# A nanobody on the helical face of a peptidoglycan-binding protein

The surface this nanobody covers is a largely helical patch of aromatic and charged side chains on a Streptomyces peptidoglycan-binding protein. All structures and binding outcomes here are computed predictions, untested by experiment.

Target: MDLKKIAGAAVTAAMLAGLTTVATATNASAANNCFGYWYANSDLAPHTYWVPNHNLSYDPSNEDDCVIVLQQELNQAYGAGLATDGYFGRQTLNWVNRFQGDFHCAGGVDGIVGPNTFSCLDWATGNHQGV

Starting nanobody: QVQLVESGGGVVQPGRSLRLSCAASGSTSNIVIMGWYRQAPGKQRELVASITVRYGRTNYADSVKGRFTISRDNSKNTMYLQMNSLKPEDTAVYYCYAVAVETDSSGTKSTADYWGQGTQVTVSS

Folding the sequences together gives this model.
């Protein structure tokens, strides 16, 4: 099972329990407290994608394990070279704005990673796709 | 530095097809997204379609979904837009574009946008 699918909505408890895979151990350990659900972005029908259960936005002082997943996916999409440290700083914000401008399915440029932006990034990178 | 050259525009009747091509040259290894924008007279330039280089994911404007198909060949130097079931509202100058990721001397990465000169598509009876 893809580690990112373990983080999906069907696995609220399984996210906490299934977080020891070696292939992504650094990233999986760093993202252990990121919970989410399967979301249907109308631009990506018929597929659903896993998204965090809260919006992610500029907050350079507070770590968020879901921001680690965001940073990993921005690195996958662009080769952005972001530190995957869970701090939504200026560099993370700049790449979010860029992604939102590049992809219609992200729902517009506002620097806030809600379900549309996150599911669009999942789709763009081939991650967290549901049934 | 990336150079983009479009071809394949022309005049066609409604319901017909055209295929646009975009040849990329120069520093193409840094390209992460390629796509097509269009601009009709008196309107703002709008996204038509894009494709990611690494994962081949395609993104379409609602107005062209199901009619247009973007693709890239294995050489990574040429992108295509197959435009089927053309309508008069598809009349515009079509621009190829590419997004490249560039690294500064400190290792900081950012994007650069590159545009072609445009090719005219006219759909009229």
């Amino acid at each position: 099972m893809d580690l990112k699918k373990i983080a999906g909505a069907a696995v609220t408890a399984a996210m906490l329990a299934g977080l020891t895979t070696v292939a992504t151990a650094t990233n999986a350990s760093a993202a252990n407290n990121c919970f989410g659900y399967w979301y249907a972005n109308s631009d990506l029908a018929p597929h659903t994608y896993w998204v965090p259960n809260h919006n992610l936005s500029y907050d350079p002082s507070n770590e968020d394990d879901c921001v680690i997943v965001l940073q990993q996916e921005l690195n996958q999409a662009y080769g952005a070279g972001l530190a995957t440290d869970g701090y939504f700083g200026r560099q993370t914000l700049n790449w979010v704005n860029r992604f939102q401008g590049d992809f219609h399915c992200a729902g517009g440029v506002d620097g806030i990673v809600g379900p549309n932006t996150f599911s669009c990034l999942d789709w763009a990178t081939g991650n967290h796709q549901g049934v | 530095q990336v150079q983009l050259v479009e071809s394949g525009g022309g005049v066609v009747q409604p319901g017909r097809s055209l295929r646009l091509s975009c040849a990329a040259s120069g520093s193409t290894s840094n390209i992460v997204i390629m796509g097509w924008y269009r601009q009709a007279p008196g309107k703002q330039r709008e996204l038509v379609a894009s494709i990611t280089v690494r994962y081949g994911r395609t993104n379409y404007a609602d107005s062209v979904k199901g009619r247009f198909t973007i693709s890239r060949d294995n050489s990574k130097n040429t992108m295509y837009l197959q435009m089927n079931s053309l309508k008069p509202e598809d009349t515009a100058v079509y621009y190829c574009y590419a997004v490249a990721v560039e690294t500064d001397s400190s290792g900081t990465k950012s994007t650069a946008d590159y545009w072609g000169q445009g090719t005219q598509v006219t759909v009229s009876s």

Numbering is sequential along each chain, not an antibody scheme. Initially, the binder's CDR1 loop lies on target Tyr78, Asp102 and Phe103, CDR2 reaches toward target Trp123, and CDR3 covers target Trp95 and Arg98. Each mutant is compared with the working design, the best so far, and its replacements are kept only if it is predicted to do better.

## CDR2 and the surface around target Trp123

In Y55F+N59S+S110R, the original Tyr55 rests on target Gln76 and Thr125, Asn59 lies against target Phe103, and Ser110 grazes target Trp95. Assuming the binder acquires these replacements, the complex is predicted to be less stable. No reliable pose emerges, so the cause is unclear.

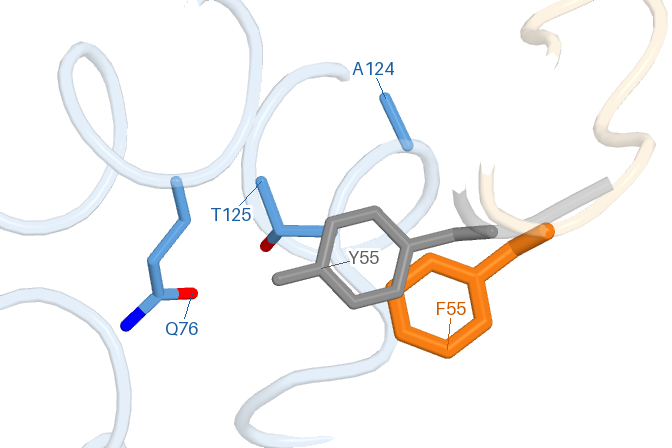
Y55F beside target Gln76, Ala124 and Thr125, with the old side chain gray, the new one orange and target residues blue. Each close-up shows one of several predicted models, with close polar atoms joined by dashes; the discussion ignores those that don't recur across predictions.

S50R+R57I+T58E alters Arg57, which packs against target Trp123 and Ala124 and hydrogen-bonds to the Trp123 backbone. Ser50 and Thr58 only brush target Asp102 and Trp123, respectively. On this prediction, the mutant would bind more weakly. Its placement is uncertain, but isoleucine cannot supply arginine's side-chain hydrogen bond, a possible cost.

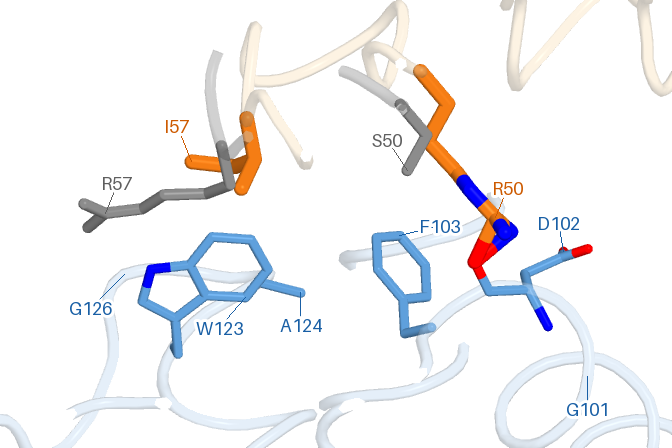
R57I and S50R near target Asp102, Phe103 and Trp123.

Consider R54K+T58V+T111V. Arg54 hydrogen-bonds to the backbone of target Gln76, Thr58 skims target Trp123, and Thr111 contacts target Trp95 and Arg98, hydrogen-bonding to the latter. Predicted association is strongly favored over the working design, and all three replacements carry forward. Val111 gives up the hydrogen bond but adds target Tyr78 to its packing, while Lys54 and Val58 make only glancing contact. Elsewhere, Leu47 meets target His104, Val99 meets target Asp102, and Asn59 bonds to the target Phe103 backbone, although Arg57 leaves target Ala124 and Val101 leaves target Trp95. Exchanging threonine's hydroxyl for a methyl plausibly suits the aromatic surroundings, but its contribution is not isolated.

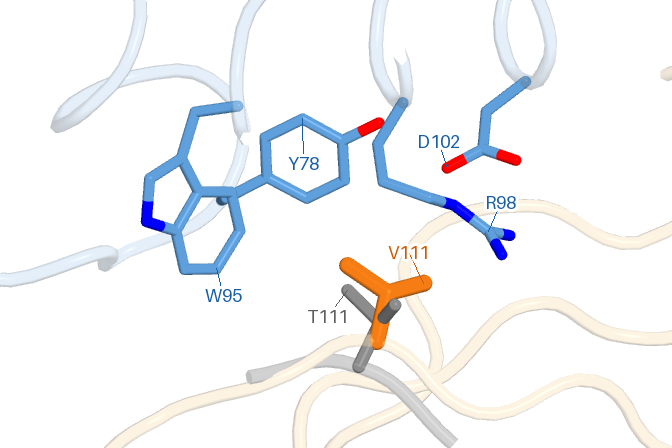
T111V among target Tyr78, Trp95, Arg98 and Asp102.

## CDR1, CDR3 and the aromatic face

I33R+K54R+S110G changes Ile33, which sits on target Asp102 and Phe103, Lys54, which grazes target Gln76, and Ser110, now without a steady partner. Its predicted effect is to weaken binding greatly. The binder adopts another pose: Arg33 forms a salt bridge with target Asp102 but approaches the like-charged target Arg98, Arg54 bonds to the target Asp43 backbone, and Gly110 brushes target Gln76, Ala77 and Ala124. The new salt bridge may be poor compensation for nonpolar packing on Phe103.

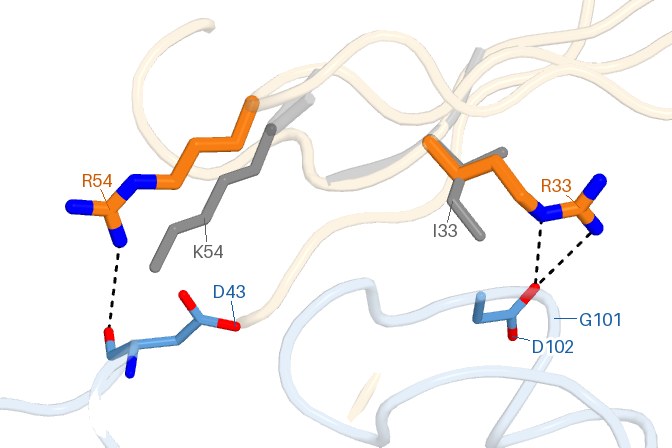
I33R and K54R, with the binders superimposed, near target Asp43, Gly101 and Asp102.

I33K+K109P+A112H alters the same Ile33, along with Lys109, which lies over target Gly79 and Ala80, and the noncontacting Ala112. This mutant is modelled as a severely compromised binder. It has no dependable pose, though a charge at position 33 is again a suspect.

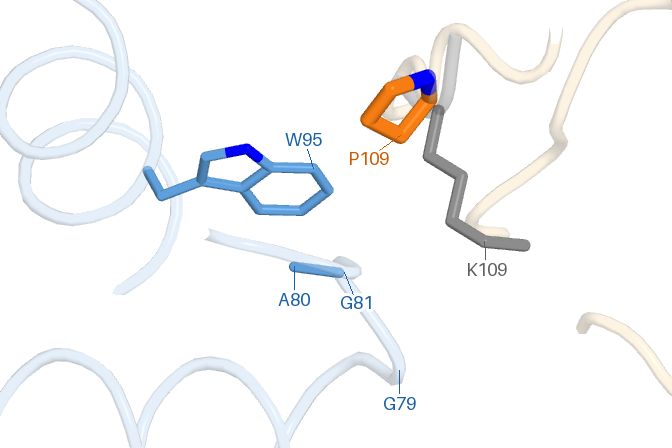
K109P overlaid on the working design's pose, near target Gly79, Ala80 and Trp95.

R57G+V58I+V111N replaces Arg57 and Val58, both at target Trp123, and Val111, which nestles against target Tyr78, Trp95 and Arg98. When it is introduced, predicted binding declines steeply. The binder cannot be placed with confidence. Glycine removes a bonding side chain and asparagine puts a polar amide among aromatic rings, so two contact regions may suffer together.

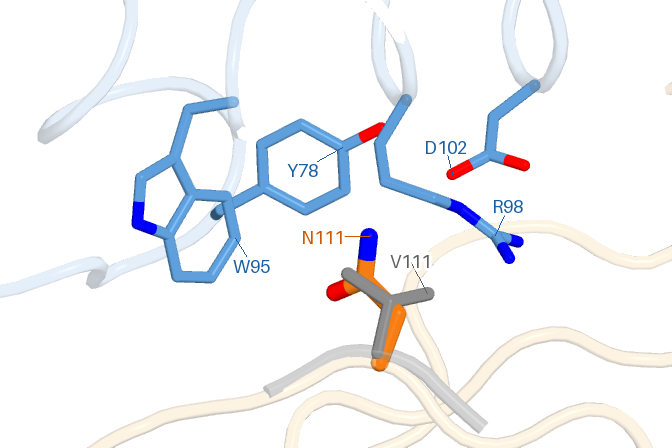
V111N overlaid on the working design's pose, among target Tyr78, Trp95 and Arg98.

Y55W+N59Q+V111I enlarges Tyr55 on target Thr125, Asn59 at target Phe103 and His104, and Val111 at the aromatic pair. With these replacements, the complex is expected to be less stable. Trp55 and Ile111 keep the same partners, while Gln59 retains the backbone bond and also reaches target Trp123. The contacts do not explain the decline, though added bulk may fit poorly.

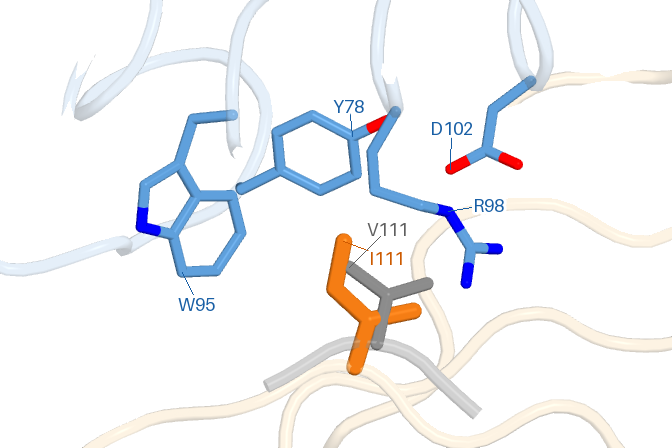
V111I beside target Tyr78, Trp95 and Arg98.

R57V+V99T+V101I affects Arg57 at target Trp123, Val99 at target Asp102 and Val101 at target Tyr78. The prediction is that binding would be much weaker. No convincing pose results, as with both earlier mutants lacking Arg57, which suggests that this side chain helps position the binder.

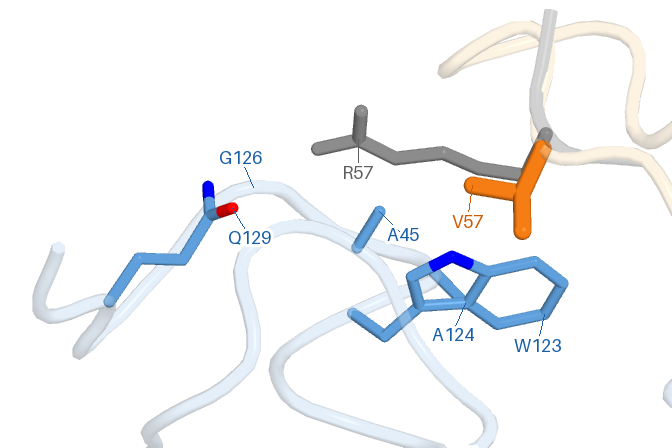
R57V overlaid on the working design's pose, near target Trp123, Ala124 and Gln129.

In Y55F+V101A+K109P, the outgoing Tyr55 touches target Thr125, Val101 target Tyr78, and Lys109 target Gly79 and Ala80. Computed association is disfavored relative to the working design. Phe55 and Ala101 keep their partners, Pro109 shifts to target Gly81 and Trp95, and Asn59 loses its backbone bond. Proline may reshape CDR3, while alanine offers the ring less surface.

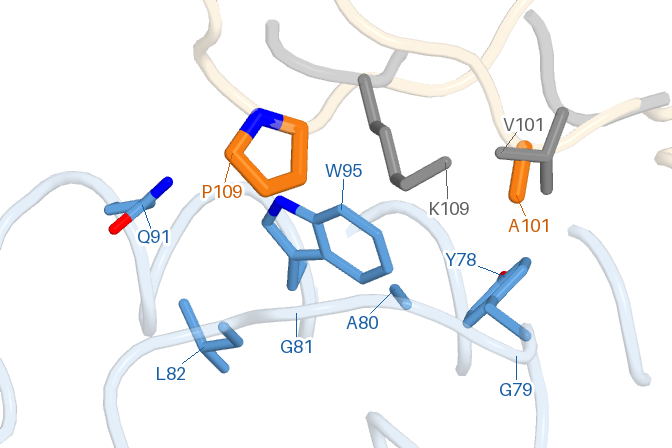
K109P and V101A near target Tyr78, Ala80, Gly81 and Trp95.

I33V+K109H+S110D shortens Ile33 on target Asp102 and Phe103, and exchanges Lys109 over target Gly79 and Ala80 and the uninvolved Ser110. In the model, this weakens binding considerably. Without a trustworthy pose, we cannot separate reduced packing at position 33 from the changes in CDR3.

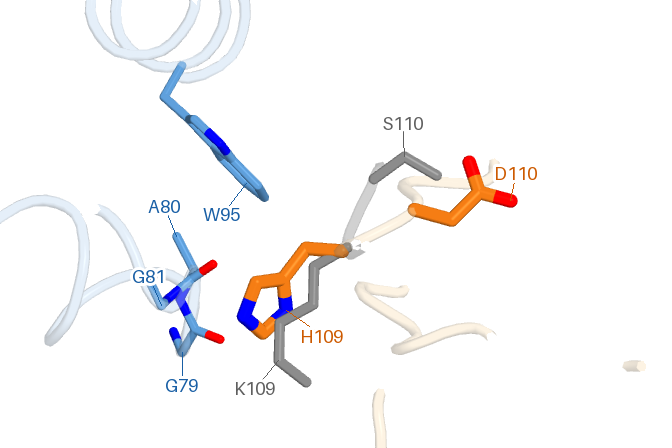
K109H and S110D overlaid on the working design's pose, near target Gly79, Ala80 and Trp95.

V32Y+V58A+S110R changes Val32 on target Tyr78, Val58 at the edge of target Trp123, and Ser110, which has no steady contact. The mutant behaves as a much poorer binder in the prediction. Tyr32 extends to target Gly79, while Ala58 and Arg110 add nothing. Ile33, Ser50 and Arg57 gain contacts, but Asn59 loses its backbone bond, Val99 leaves target Asp102 and Lys109 leaves target Gly79. The large ring may nudge the binder out of register.

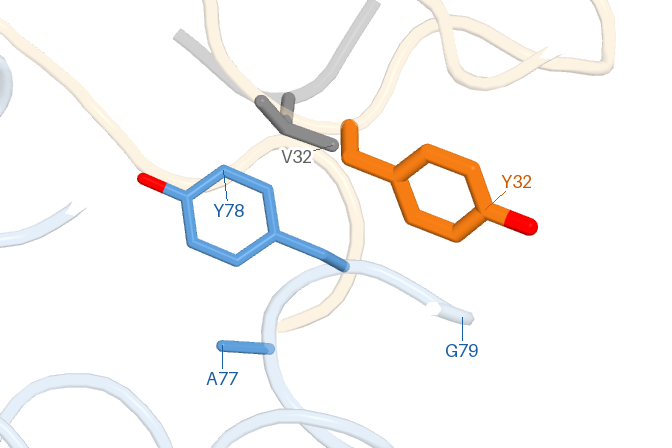
V32Y beside target Ala77, Tyr78 and Gly79.

## The CDR2 flank and the base of CDR3

Y55L+N59Q replaces Tyr55, on target Thr125, and Asn59, which bonds to the target Phe103 backbone and lies against target His104. With this pair introduced, predicted binding improves, and both join the working design. Leu55 stays on Thr125, while the longer Gln59 keeps asparagine's contacts and adds target Trp123. Gln59 did the same in the unfavorable Y55W+N59Q+V111I, so its partners matter: smaller side chains at 55, 111 or both seem to fit better.

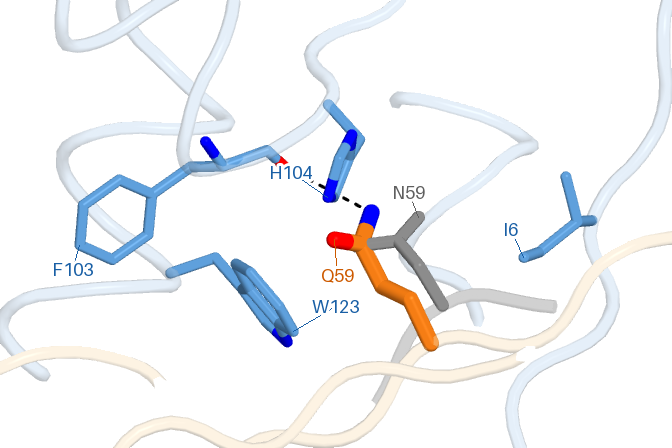
N59Q among target Phe103, His104 and Trp123.

S110T+D113G alters Ser110, lightly touching target Trp95, and Asp113, which forms a salt bridge with target Arg98 while lying near the like-charged target Asp102. The resulting complex is predicted to be far less stable. Neither new residue holds a contact, and Gln59 leaves target His104. Losing the salt bridge probably outweighs any relief from repulsion, though Thr110 may contribute.

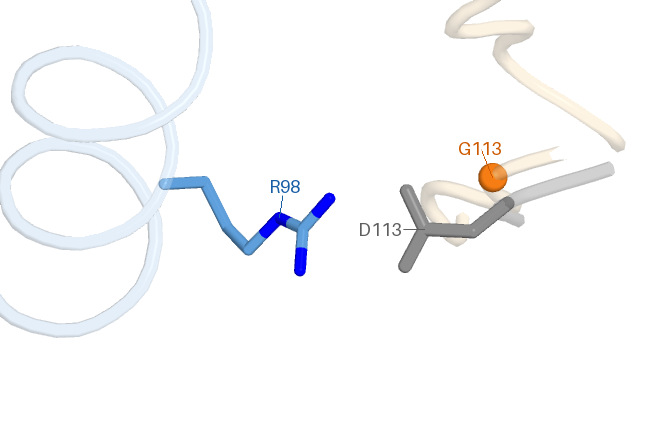
D113G opposite target Arg98.

S50A+L55F+S110T changes Leu55 on target Thr125, plus Ser50 and Ser110, which graze target His104 and Trp95, respectively. On this prediction, binding would be much weaker. Ala50 and Thr110 lose touch, and Lys109 leaves target Gly79, although Phe55 adds target Gly126 and binder Tyr37 hydrogen-bonds to His104. These shifts hardly explain so large a decline; Thr110, shared with the previous mutant, is one candidate.

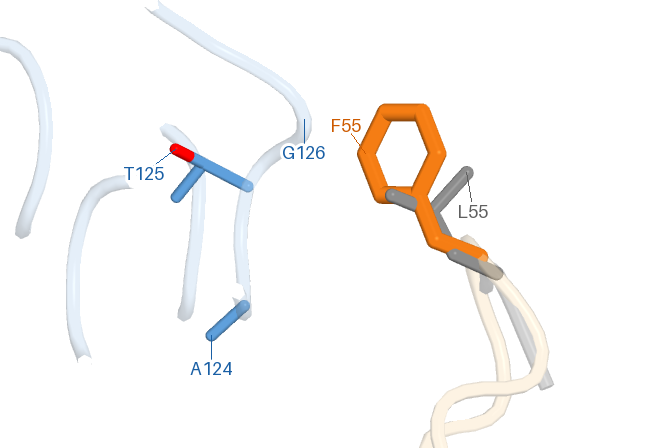
L55F beside target Ala124, Thr125 and Gly126.

S50T+L55F+R57K revisits Ser50 near target His104, Leu55 on target Thr125, and Arg57 at target Trp123. Predicted association is less favorable than for the working design. Thr50 and Phe55 keep their partners, and Lys57 still packs on Trp123 but loses the backbone bond. Positive charge alone may not substitute for arginine's bonding geometry.

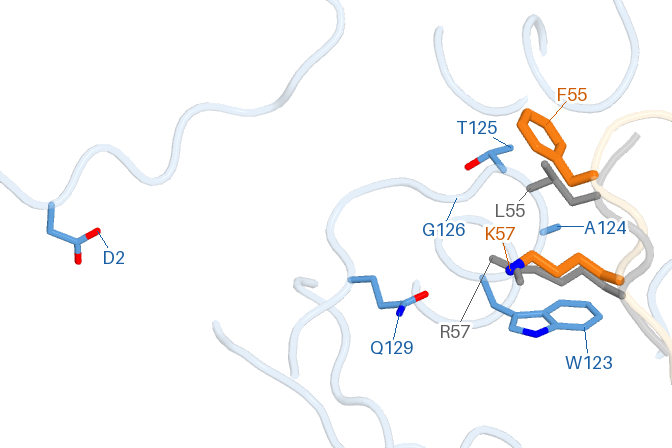
R57K and L55F near target Trp123, Thr125 and Gln129.

Q59W+D113E replaces Gln59, which spans target Phe103, His104 and Trp123, and Asp113, the partner of target Arg98. The computed effect is to weaken binding. Glu113 preserves the salt bridge, but Trp59 retains only His104, and Val111 leaves target Tyr78. A rigid ring probably cannot reproduce the flexible amide's backbone bond.

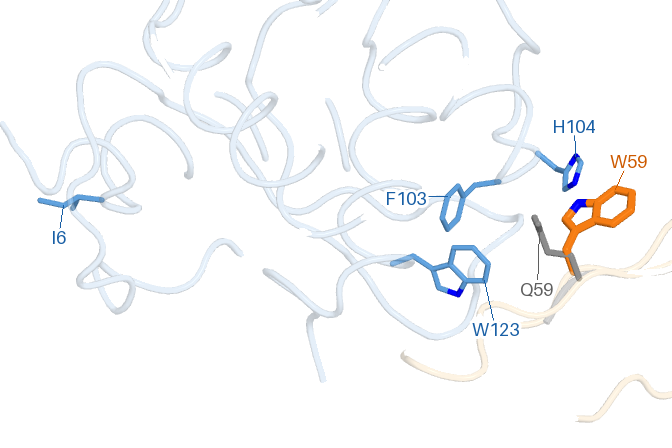
Q59W beside target Phe103, His104 and Trp123.

## The loops facing target Asp102

N30G+V99P+A112V changes Val99, against target Asp102, and two residues without steady contacts, Asn30 and Ala112. This mutant is modelled as an improved binder and becomes the working design. Pro99 still rests on Asp102, and the other two remain out of contact. With partners unchanged, the gain may come from loop shape, perhaps proline stiffening the base of CDR3.

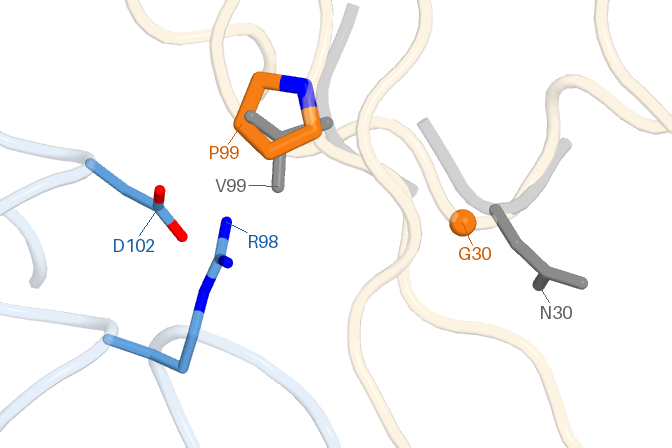
V99P and N30G, shown with target Arg98 and Asp102.

I33Y+P99V+V101I alters Ile33 on target Asp102 and Phe103, Pro99 on target Asp102, and Val101 on target Tyr78 and Trp95. When these are introduced, predicted binding falls sharply. No reliable pose is found. Earlier designs accommodate Val99, so crowding by Tyr33 or Ile101 is the likelier explanation.

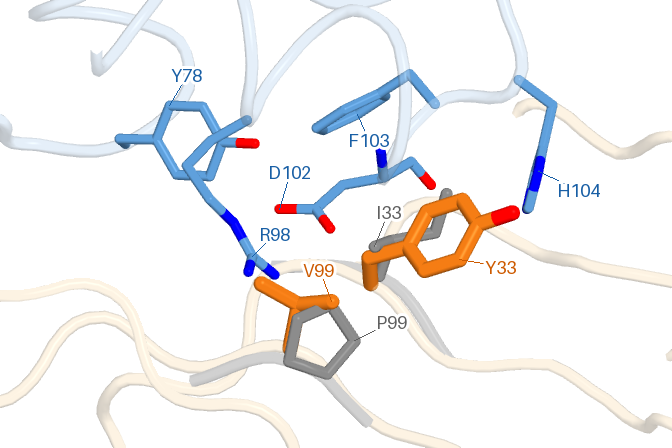
I33Y and P99V overlaid on the working design's pose, near target Arg98, Asp102 and Phe103.

## The interface as a whole

The best design carries N30G+R54K+Y55L+T58V+N59Q+V99P+T111V+A112V. It is predicted to bind far better than the starting nanobody, with a confidently modelled interface.

Final nanobody: QVQLVESGGGVVQPGRSLRLSCAASGSTSGIVIMGWYRQAPGKQRELVASITVKLGRVQYADSVKGRFTISRDNSKNTMYLQMNSLKPEDTAVYYCYAPAVETDSSGTKSVVDYWGQGTQVTVSS

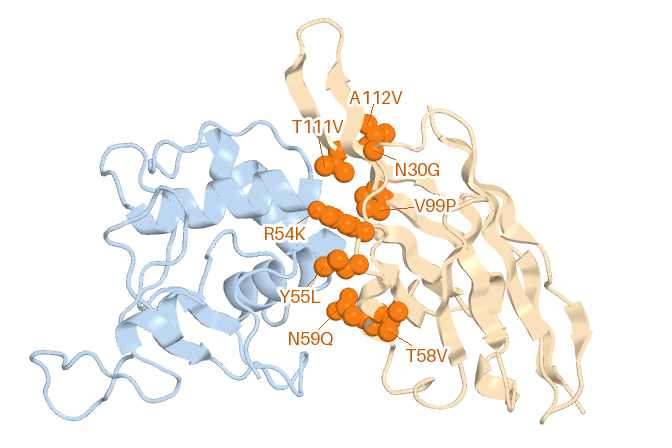
The final complex, with the target pale blue, the binder pale orange and side chains that differ from the start as orange spheres.

Because replacements come in groups, preferences at single positions remain inferences. The predictions favor compact nonpolar side chains on the target's aromatic residues: binder Val32, Val101 and Val111 around target Tyr78 and Trp95, and Ile33 on target Phe103. They also favor Leu55 on target Thr125, Pro99 against target Asp102, and Lys109 across target Gly79 and Ala80.

Polar contacts appear to need precise geometry: binder Arg57 bonding to the target Trp123 backbone and, in the final model, target Gln129; Gln59 bonding to the target Phe103 backbone; and Asp113 pairing with target Arg98. The predictions argue against replacing Ile33 or Arg57, removing the acid at 113, making position 111 polar, or introducing large rings at binder positions 32, 55 and 59.